# A minibinder against a Nitrobacter carrier domain

The starting design is a 94-residue minibinder that lays its first and fourth helices against the target, a carrier domain-containing protein from Nitrobacter. All structures and outcomes here are computed, and none is measured in the lab.

Target sequence: MKDASKSEVELASLILGYLCEAAPDQAASLTVDAKILDVIDSFSFVEMFGFIEAERGAAIDLSKAGPQDLETVQSFARFLSRI

Starting design: SKKRRRKAAKRLLEFIRKAAEEWFAELEESFEPELEGVTEEEAQEMIDEIDEALDDPDTPTEDILDLLDELEDDFGTESPNIKFHIKLIKDILR

Backbone model:
Amino acid sequence: MKDASKSEVELASLILGYLCEAAPDQAASLTVDAKILDVIDSFSFVEMFGFIEAERGAAIDLSKAGPQDLETVQSFARFLSRI
Amino acid sequence: SKKRRRKAAKRLLEFIRKAAEEWFAELEESFEPELEGVTEEEAQEMIDEIDEALDDPDTPTEDILDLLDELEDDFGTESPNIKFHIKLIKDILR
């Protein structure tokens, strides 16, 4: 069973899609290097976890995540691909 | 809304609880329990107090922020990950 079938690239696309909807004014400039908390606030960031869980089909556990893992779209996608 | 923000905060607090459990397990493996100023039982009690305060609409947000400052003082210097999660909670509640 493919419970974590999404790759880093696929996860980055999901995160970017969420940011583009949340901050449409910035959508054209967003890349995987974007700093998530520069685009959305902390509350929206935590709400994004629910979106990712629905798309992954699995809960996410950030207890081992550090600030560097949550900094950019790419780093968060990479972290999520490992869990 | 205040209720939704507190629900988001409770979610982050559970990540902190799990991170703290793992941190104390690592300290036991190293046989250096006296290097920390706070026991695991004390840490869990602090987390429980914050969790209860988040559920109580009569508890002012400032009191919750004070409890988070205390947790950060006890754990933030020992774990950058826990410190970061505490910072996110404080940002959500403000």

Binder helix 1 follows a target helix. Its Arg4, Arg5, Ala8 and Leu12 cover the hydrophobic patch of target Phe43 and Val46, while its Arg4 and Arg11 form salt bridges with target Glu47 and Glu53. Binder Phe15, Lys18, Ala19 and Glu22 then meet the target loop from Asp61 to Lys64. On binder helix 4, Asn81, Phe84 and His85 face the target between Leu62 and Leu70, and Ile92 reaches back to the hydrophobic patch.

Each trial mutates the current lead, the best binder so far, and is compared with it. Mutated positions always belong to the binder.

## Across helices 1 and 4

Trial 1 puts methionine in place of Ala8, asparagine in place of Lys18, tryptophan in place of Pro80 and glutamine in place of Asn81, and the predicted result is a large loss in binding. No reliable complex emerges, so there are no new contacts to read. Methionine may crowd target Phe43 and Val46, and asparagine cannot keep the salt bridge to target Asp61.

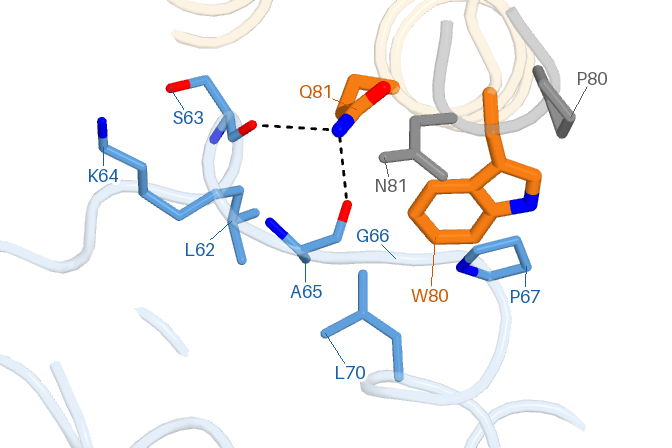
Gln81 and Trp80 near target Leu62 to Pro67 and Leu70, with old side chains gray, new ones orange and target residues blue. In every panel, a dashed line is a polar contact in that particular model; the discussion ignores those that don't recur across predictions.

With tryptophan in place of Arg4, isoleucine in place of Ala8, leucine in place of Phe15 and tyrosine in place of Phe84, trial 2 severely undermines the modelled interaction. The binder has no dependable placement. It gives up the charge facing target Glu47 and the ring against target Phe49, but the four effects cannot be separated.

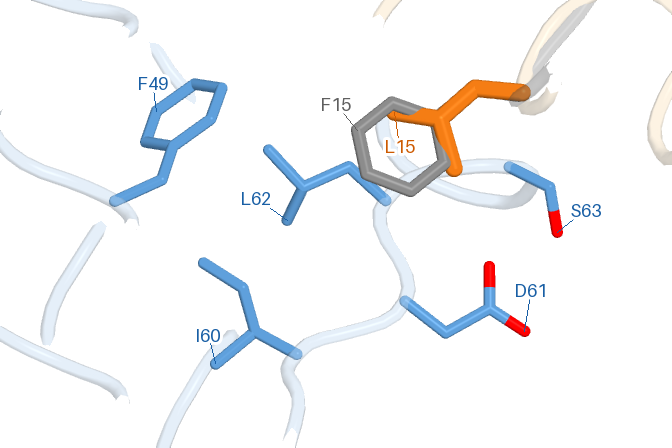
Leu15, laid onto the earlier design's pose, near target Phe49 and Ile60 to Ser63.

Trial 3 has lysine in place of Leu12, threonine in place of Phe84, and glycine in place of both Lys18 and Leu88: strongly unfavorable, by prediction. The pose is uncertain. A charge now replaces the leucine that covered target Val46, and the glycines may loosen both helices.

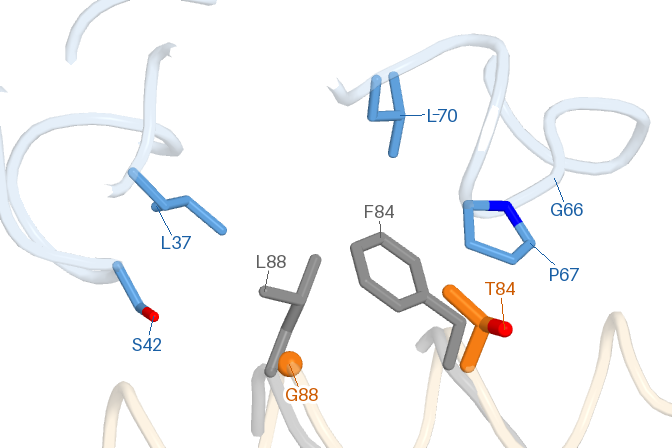
Thr84 and Gly88, laid onto the earlier design's pose, near target Leu37, Ser42, Pro67 and Leu70.

Carrying phenylalanine in place of Leu12, glutamine in place of Asn81 and alanine in place of Leu88, the trial 4 binder is expected to bind much less readily. Its position is unresolved. The ring may be too bulky beside target Val46, and Leu88, which only grazed the target, may support the binder's own fold.

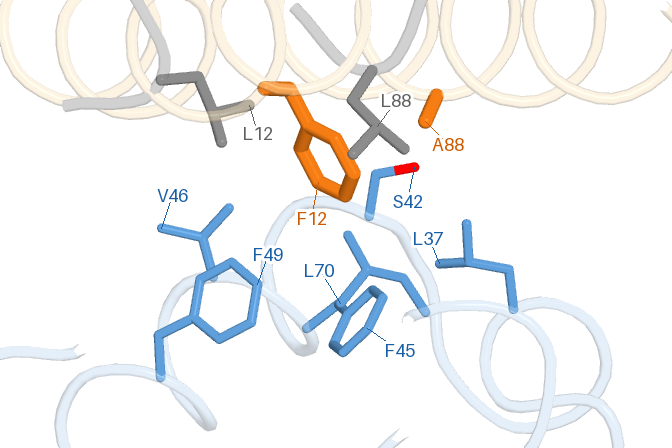
Phe12 and Ala88 near target Leu37, Ser42, Phe45, Val46, Phe49 and Leu70.

## Around the target's loop

Trial 5 examines leucine in place of Phe15 alone, and the computed result is a large loss. Phe15 lay against target Phe49, Asp61, Leu62 and Ser63, whereas the variant finds no convincing pose. Both side chains are hydrophobic, so shape probably matters here. This mutation could by itself account for trial 2.

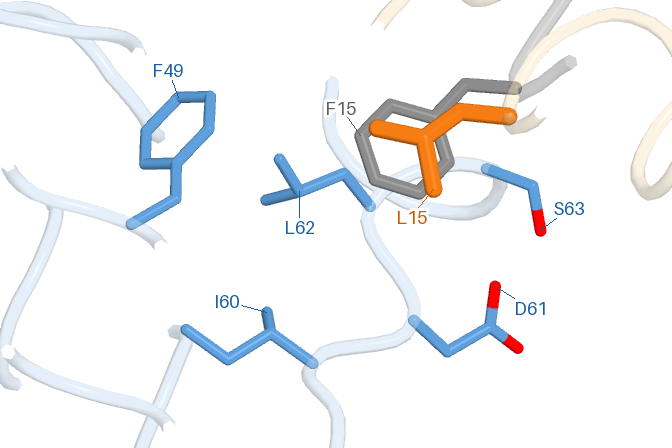
Leu15 near target Phe49 and Ile60 to Ser63.

With arginine in place of Lys18, tryptophan in place of Glu22 and alanine in place of Leu88, trial 6 badly weakens the predicted interaction. No trustworthy complex forms, although arginine keeps the charge that paired with target Asp61. Bulk beside target Lys64 or the shortened position 88 could be responsible.

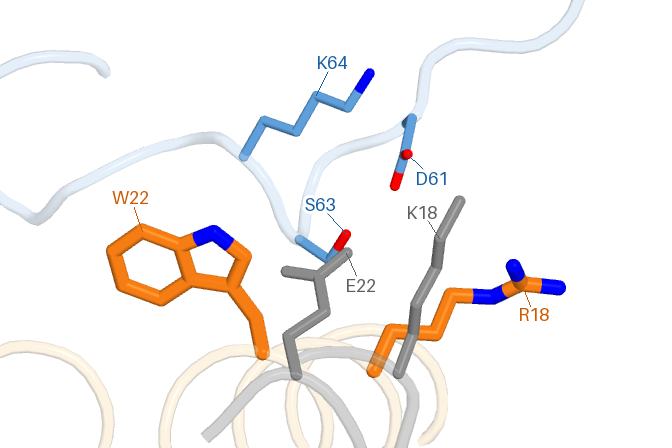
Arg18 and Trp22 near target Asp61, Ser63 and Lys64.

Trial 7 brings lysine in place of Arg4, glutamate in place of Phe15 and proline in place of Asn81: unfavorable in the model. Lys4 stays on target Phe43 but loses the salt bridge to target Glu47. Glu15 only brushes the loop, a plausible cost of putting charge on a largely nonpolar surface. Pro81 rests on target Lys64 and Ala65. Binder Lys18 loses its packing on the loop, and binder Glu22 hydrogen-bonds to target Ser63 but nears the like charge of target Asp61.

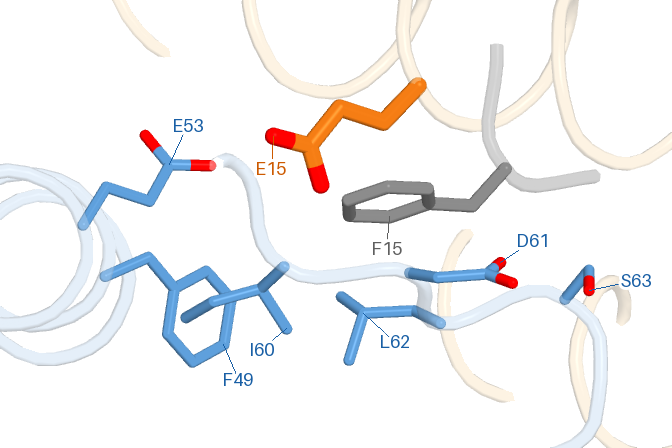
Glu15 near target Phe49, Glu53 and Ile60 to Ser63.

Given arginine in place of Glu22, isoleucine in place of Pro80, aspartate in place of Asn81 and glutamine in place of Asp91, the trial 8 binder is predicted to bind less readily. Arg22 and Gln91 gain hydrogen bonds to target Ser63 and Ser42 respectively, and Ile80 settles on target Pro67. However, Asp81 largely lets go of target Ala65 and Gly66, binder Lys18 and Ala19 leave target Ser63, and binder Ile92 leaves target Val46. The new bonds apparently do not repay the lost packing.

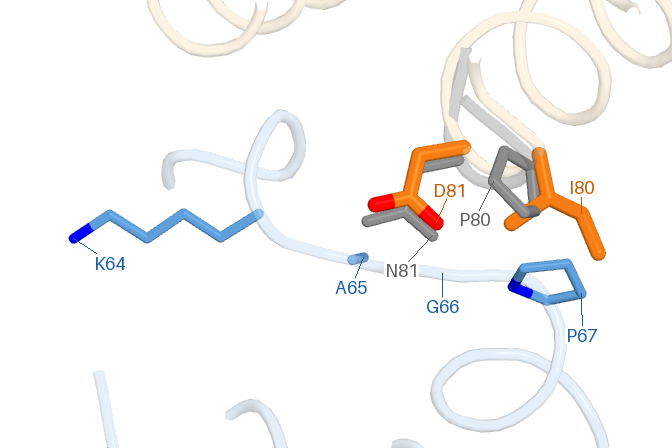
Asp81 and Ile80 near target Lys64 to Pro67.

Trial 9 tests tyrosine in place of both Arg4 and Arg11, methionine in place of Phe15 and histidine in place of Lys18, and the modelled result is a large loss. No pose can be trusted. The positive charges behind all three starting salt bridges go at once, along with the Phe15 ring.

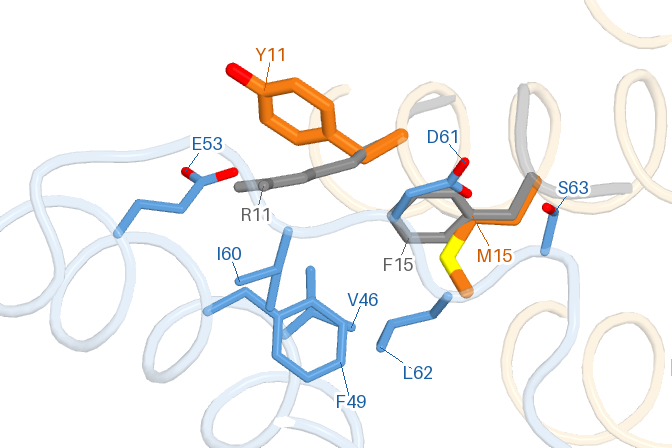
Met15 and Tyr11, laid onto the earlier design's pose, near target Val46, Phe49, Glu53 and Ile60 to Ser63.

## Helix 4 and the wider interface

With only tyrosine in place of Phe84, trial 10 reinforces the predicted interaction and becomes the current lead. Tyr84 covers target Pro67 and Leu70 just as phenylalanine did. The ring suits these nonpolar partners, but no new contact explains the benefit of the hydroxyl. This mutation was also in trial 2, a reminder that a group's outcome can conceal a useful member.

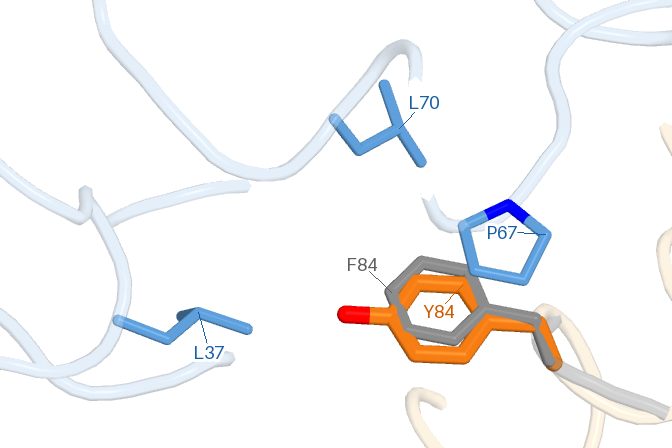
Tyr84 near target Leu37, Pro67 and Leu70.

Trial 11 has lysine in place of Arg5, asparagine in place of Glu22, proline in place of Thr77 and glutamate in place of Pro80: favorable by prediction, and all four carry forward. Lys5 keeps the contact with target Phe43, Asn22 skims the loop, and Pro77 has no lasting target contact. Glu80 now leans on target Pro67, and binder Asp91 gains a hydrogen bond to target Ser42, though binder Phe15 leaves target Ser63. The added contacts may help, but no single mutation can be credited.

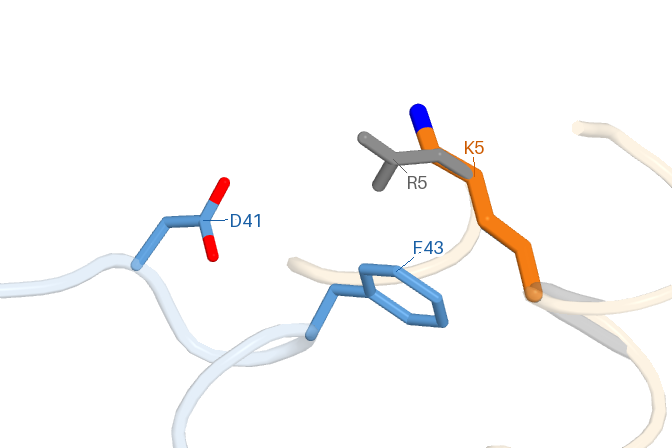
Lys5 near target Asp41 and Phe43.

Bearing leucine in place of Arg4, phenylalanine in place of Leu12, alanine in place of Lys18 and methionine in place of Ile92, the trial 12 binder is expected to bind far less readily. It has no secure pose. Two salt bridges become impossible, and Phe12 may crowd target Val46, as suspected in trial 4.

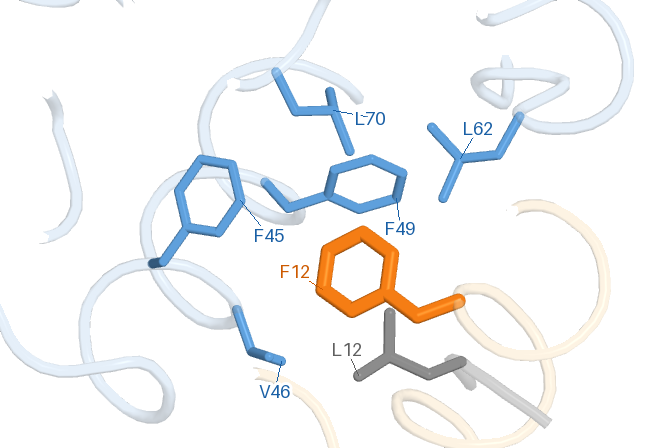
Phe12 near target Phe45, Val46, Phe49, Leu62 and Leu70.

Trial 13 examines asparagine in place of Thr61, proline in place of Asn81 and aspartate in place of Lys83, and the computed result is a gain, making this the current lead. Only position 81 steadily touches the target, shifting from target Ala65 and Gly66 to Lys64 and Ala65. Binder His85 gains packing on target Leu62, while binder Glu80 slips off target Pro67. Proline may steady the start of helix 4, though its presence in trial 7 shows that it guarantees nothing.

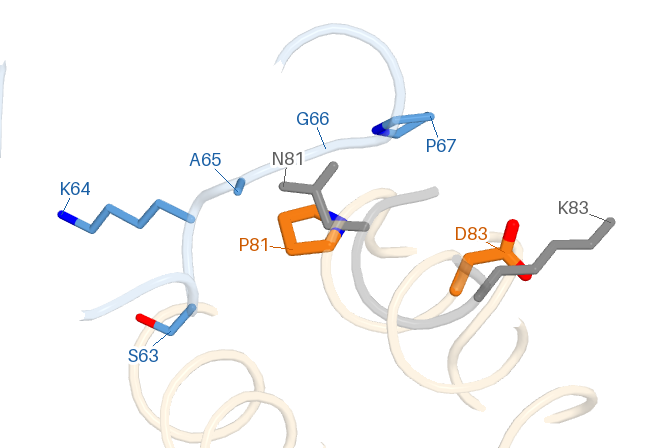
Pro81 and Asp83 near target Ser63 to Pro67.

## Position 15 and the surrounding contacts

With glutamate in place of both Arg4 and Phe15, alanine in place of Glu80 and tryptophan in place of Tyr84, trial 14 greatly undermines the modelled interaction. Glu4 sits near target Glu47 and Glu15 near target Asp61, so repulsion is a likely cause. Glu15 hydrogen-bonds to the loop backbone but loses target Phe49, and Ala80 makes no steady contact. Trp84 extends to target Leu37 without rescuing the variant.

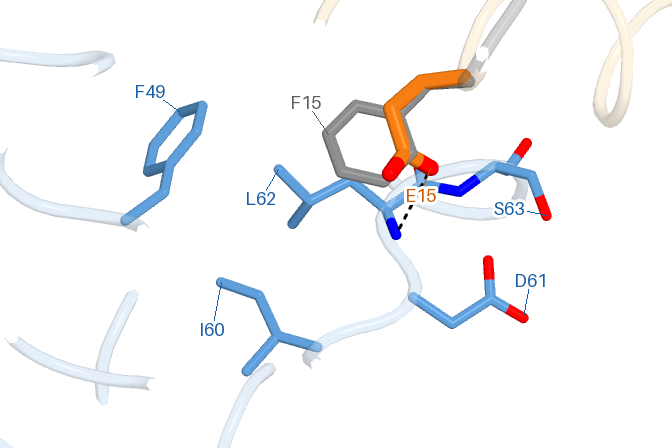
Glu15 near target Phe49 and Ile60 to Ser63.

Trial 15 has valine in place of Phe15, leucine in place of Trp23, alanine in place of Ser30 and glycine in place of Phe31: predicted favorable, and the new current lead. Val15 retains only target Leu62, and the other three have no steady target contact. Binder Glu80 regains target Pro67 and binder Pro81 reaches target Ser63, while binder His85 loses its hold on target Leu62. The contacts do not explain why this set succeeds where Leu15 failed. The accompanying mutations may alter how the helices sit.

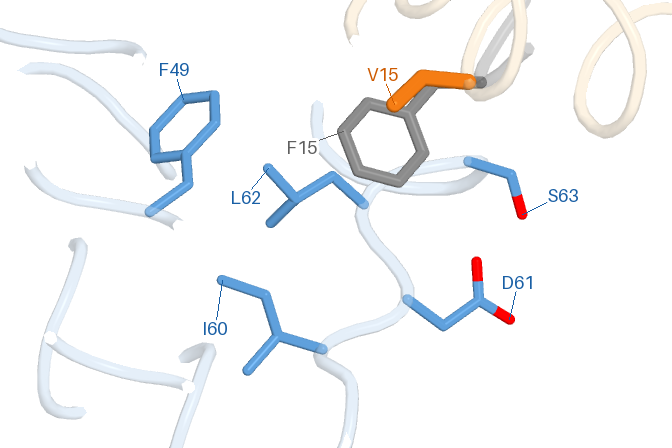
Val15 near target Phe49 and Ile60 to Ser63.

Given glutamate in place of Gln44, proline in place of Glu80, tyrosine in place of Asp83 and isoleucine in place of Tyr84, the trial 16 binder is expected to bind about as before, so the current lead stays. Ile84 keeps target Pro67 and Leu70 and adds target Gly66, suggesting that a ring is not essential. Pro80 and Tyr83 only graze the target, Glu44 stays clear, and binder His85 regains target Leu62.

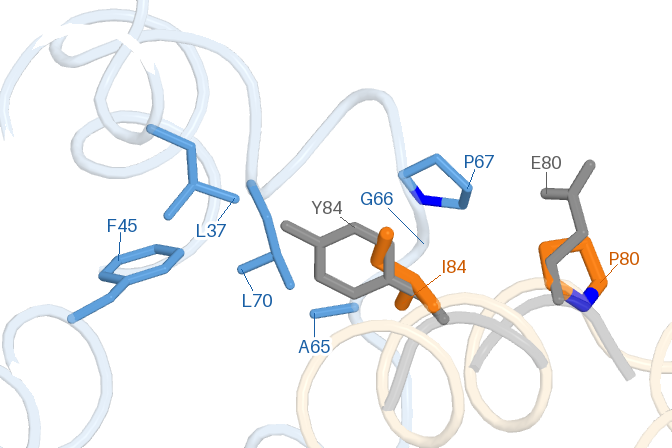
Ile84 and Pro80 near target Leu37, Phe45, Ala65 to Pro67 and Leu70.

Trial 17 tests tyrosine in place of Ala19 alone, and the predicted result is a loss. Tyr19 keeps the contact with target Ser63 and adds hydrogen bonds to the backbone of target Ser63 and Ala65. Yet binder Asn22 and Pro81 lose their contacts with that serine, and binder Arg11 leaves target Val46. The large ring probably displaces its neighbors.

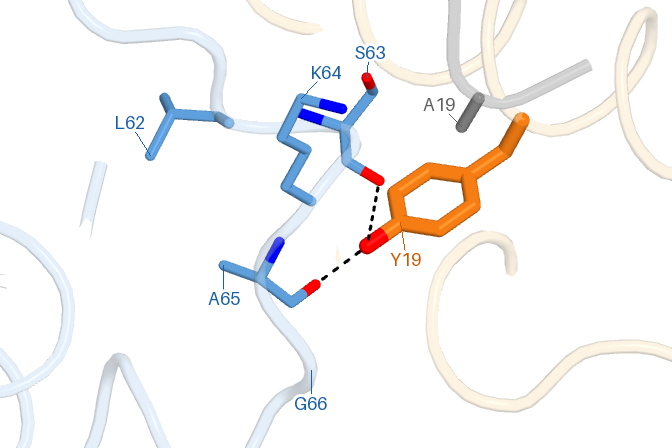
Tyr19 near target Leu62 to Gly66.

With methionine in place of Ala8, glutamate in place of Arg11 and valine in place of Tyr84, trial 18 weakens the modelled interaction. The binder adopts a different pose. Met8 moves from target Phe43 and Val46 to Phe49 and Leu62. Glu11 loses the salt bridge to target Glu53 and lands on the loop, near the like charge of target Asp61. Val84 trades target Pro67 and Leu70 for Leu37. Added bulk and reversed charge may together dislodge helix 1.

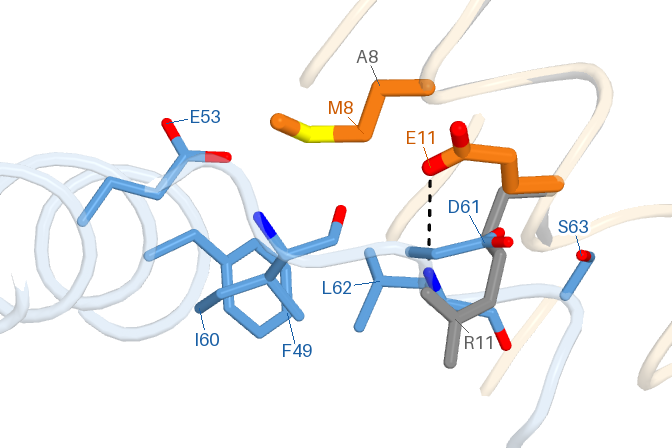
Glu11 and Met8, with the old binder laid onto the new pose, near target Phe49, Glu53 and Ile60 to Ser63.

## What the target wants from a binder

The best design overall is that of trial 15, which also carries the mutations of trials 10, 11 and 13. Its interface is confidently modelled, and its predicted binding is far better than the starting design's.

Final design: SKKRKRKAAKRLLEVIRKAAENLFAELEEAGEPELEGVTEEEAQEMIDEIDEALDDPDTPNEDILDLLDELEDDFGPESEPIDYHIKLIKDILR

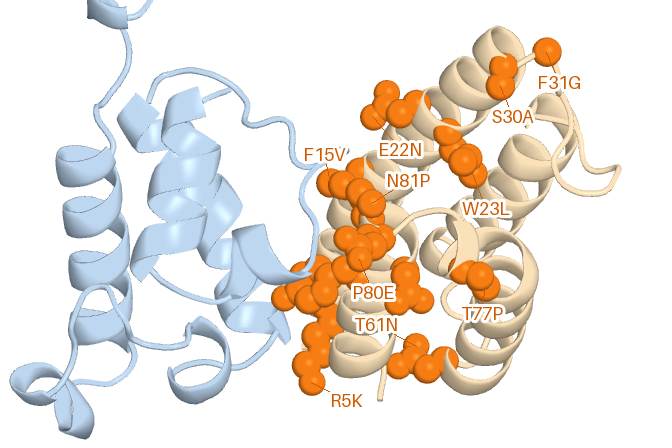
The whole final complex, with the target pale blue, the binder pale orange and side chains that differ from the start as orange spheres.

On binder helix 1, the predictions favor arginine at positions 4 and 11, opposite target Glu47 and Glu53. They favor small Ala8 and aliphatic Leu12 over the target's Phe43 and Val46 patch, flanked by binder Lys5 and Ile92. Most of this evidence comes from grouped mutations.

At the target's loop, the favored binder has a nonpolar residue at position 15, though the choice is delicate: phenylalanine serves, valine serves alongside its three companion mutations, and leucine does not. Binder Lys18, small Ala19 and polar Asn22 gather around target Ser63.

On binder helix 4, the predictions favor Pro81 against the loop, Tyr84 over target Pro67 and Leu70, and Asp91 bonded to target Ser42. Isoleucine at position 84 appears tolerable.

They argue against acidic side chains at binder positions 4, 11 and 15, added bulk at 8, 12 and 19, a shortened Leu88, and new hydrogen bonds gained at the expense of neighboring packing.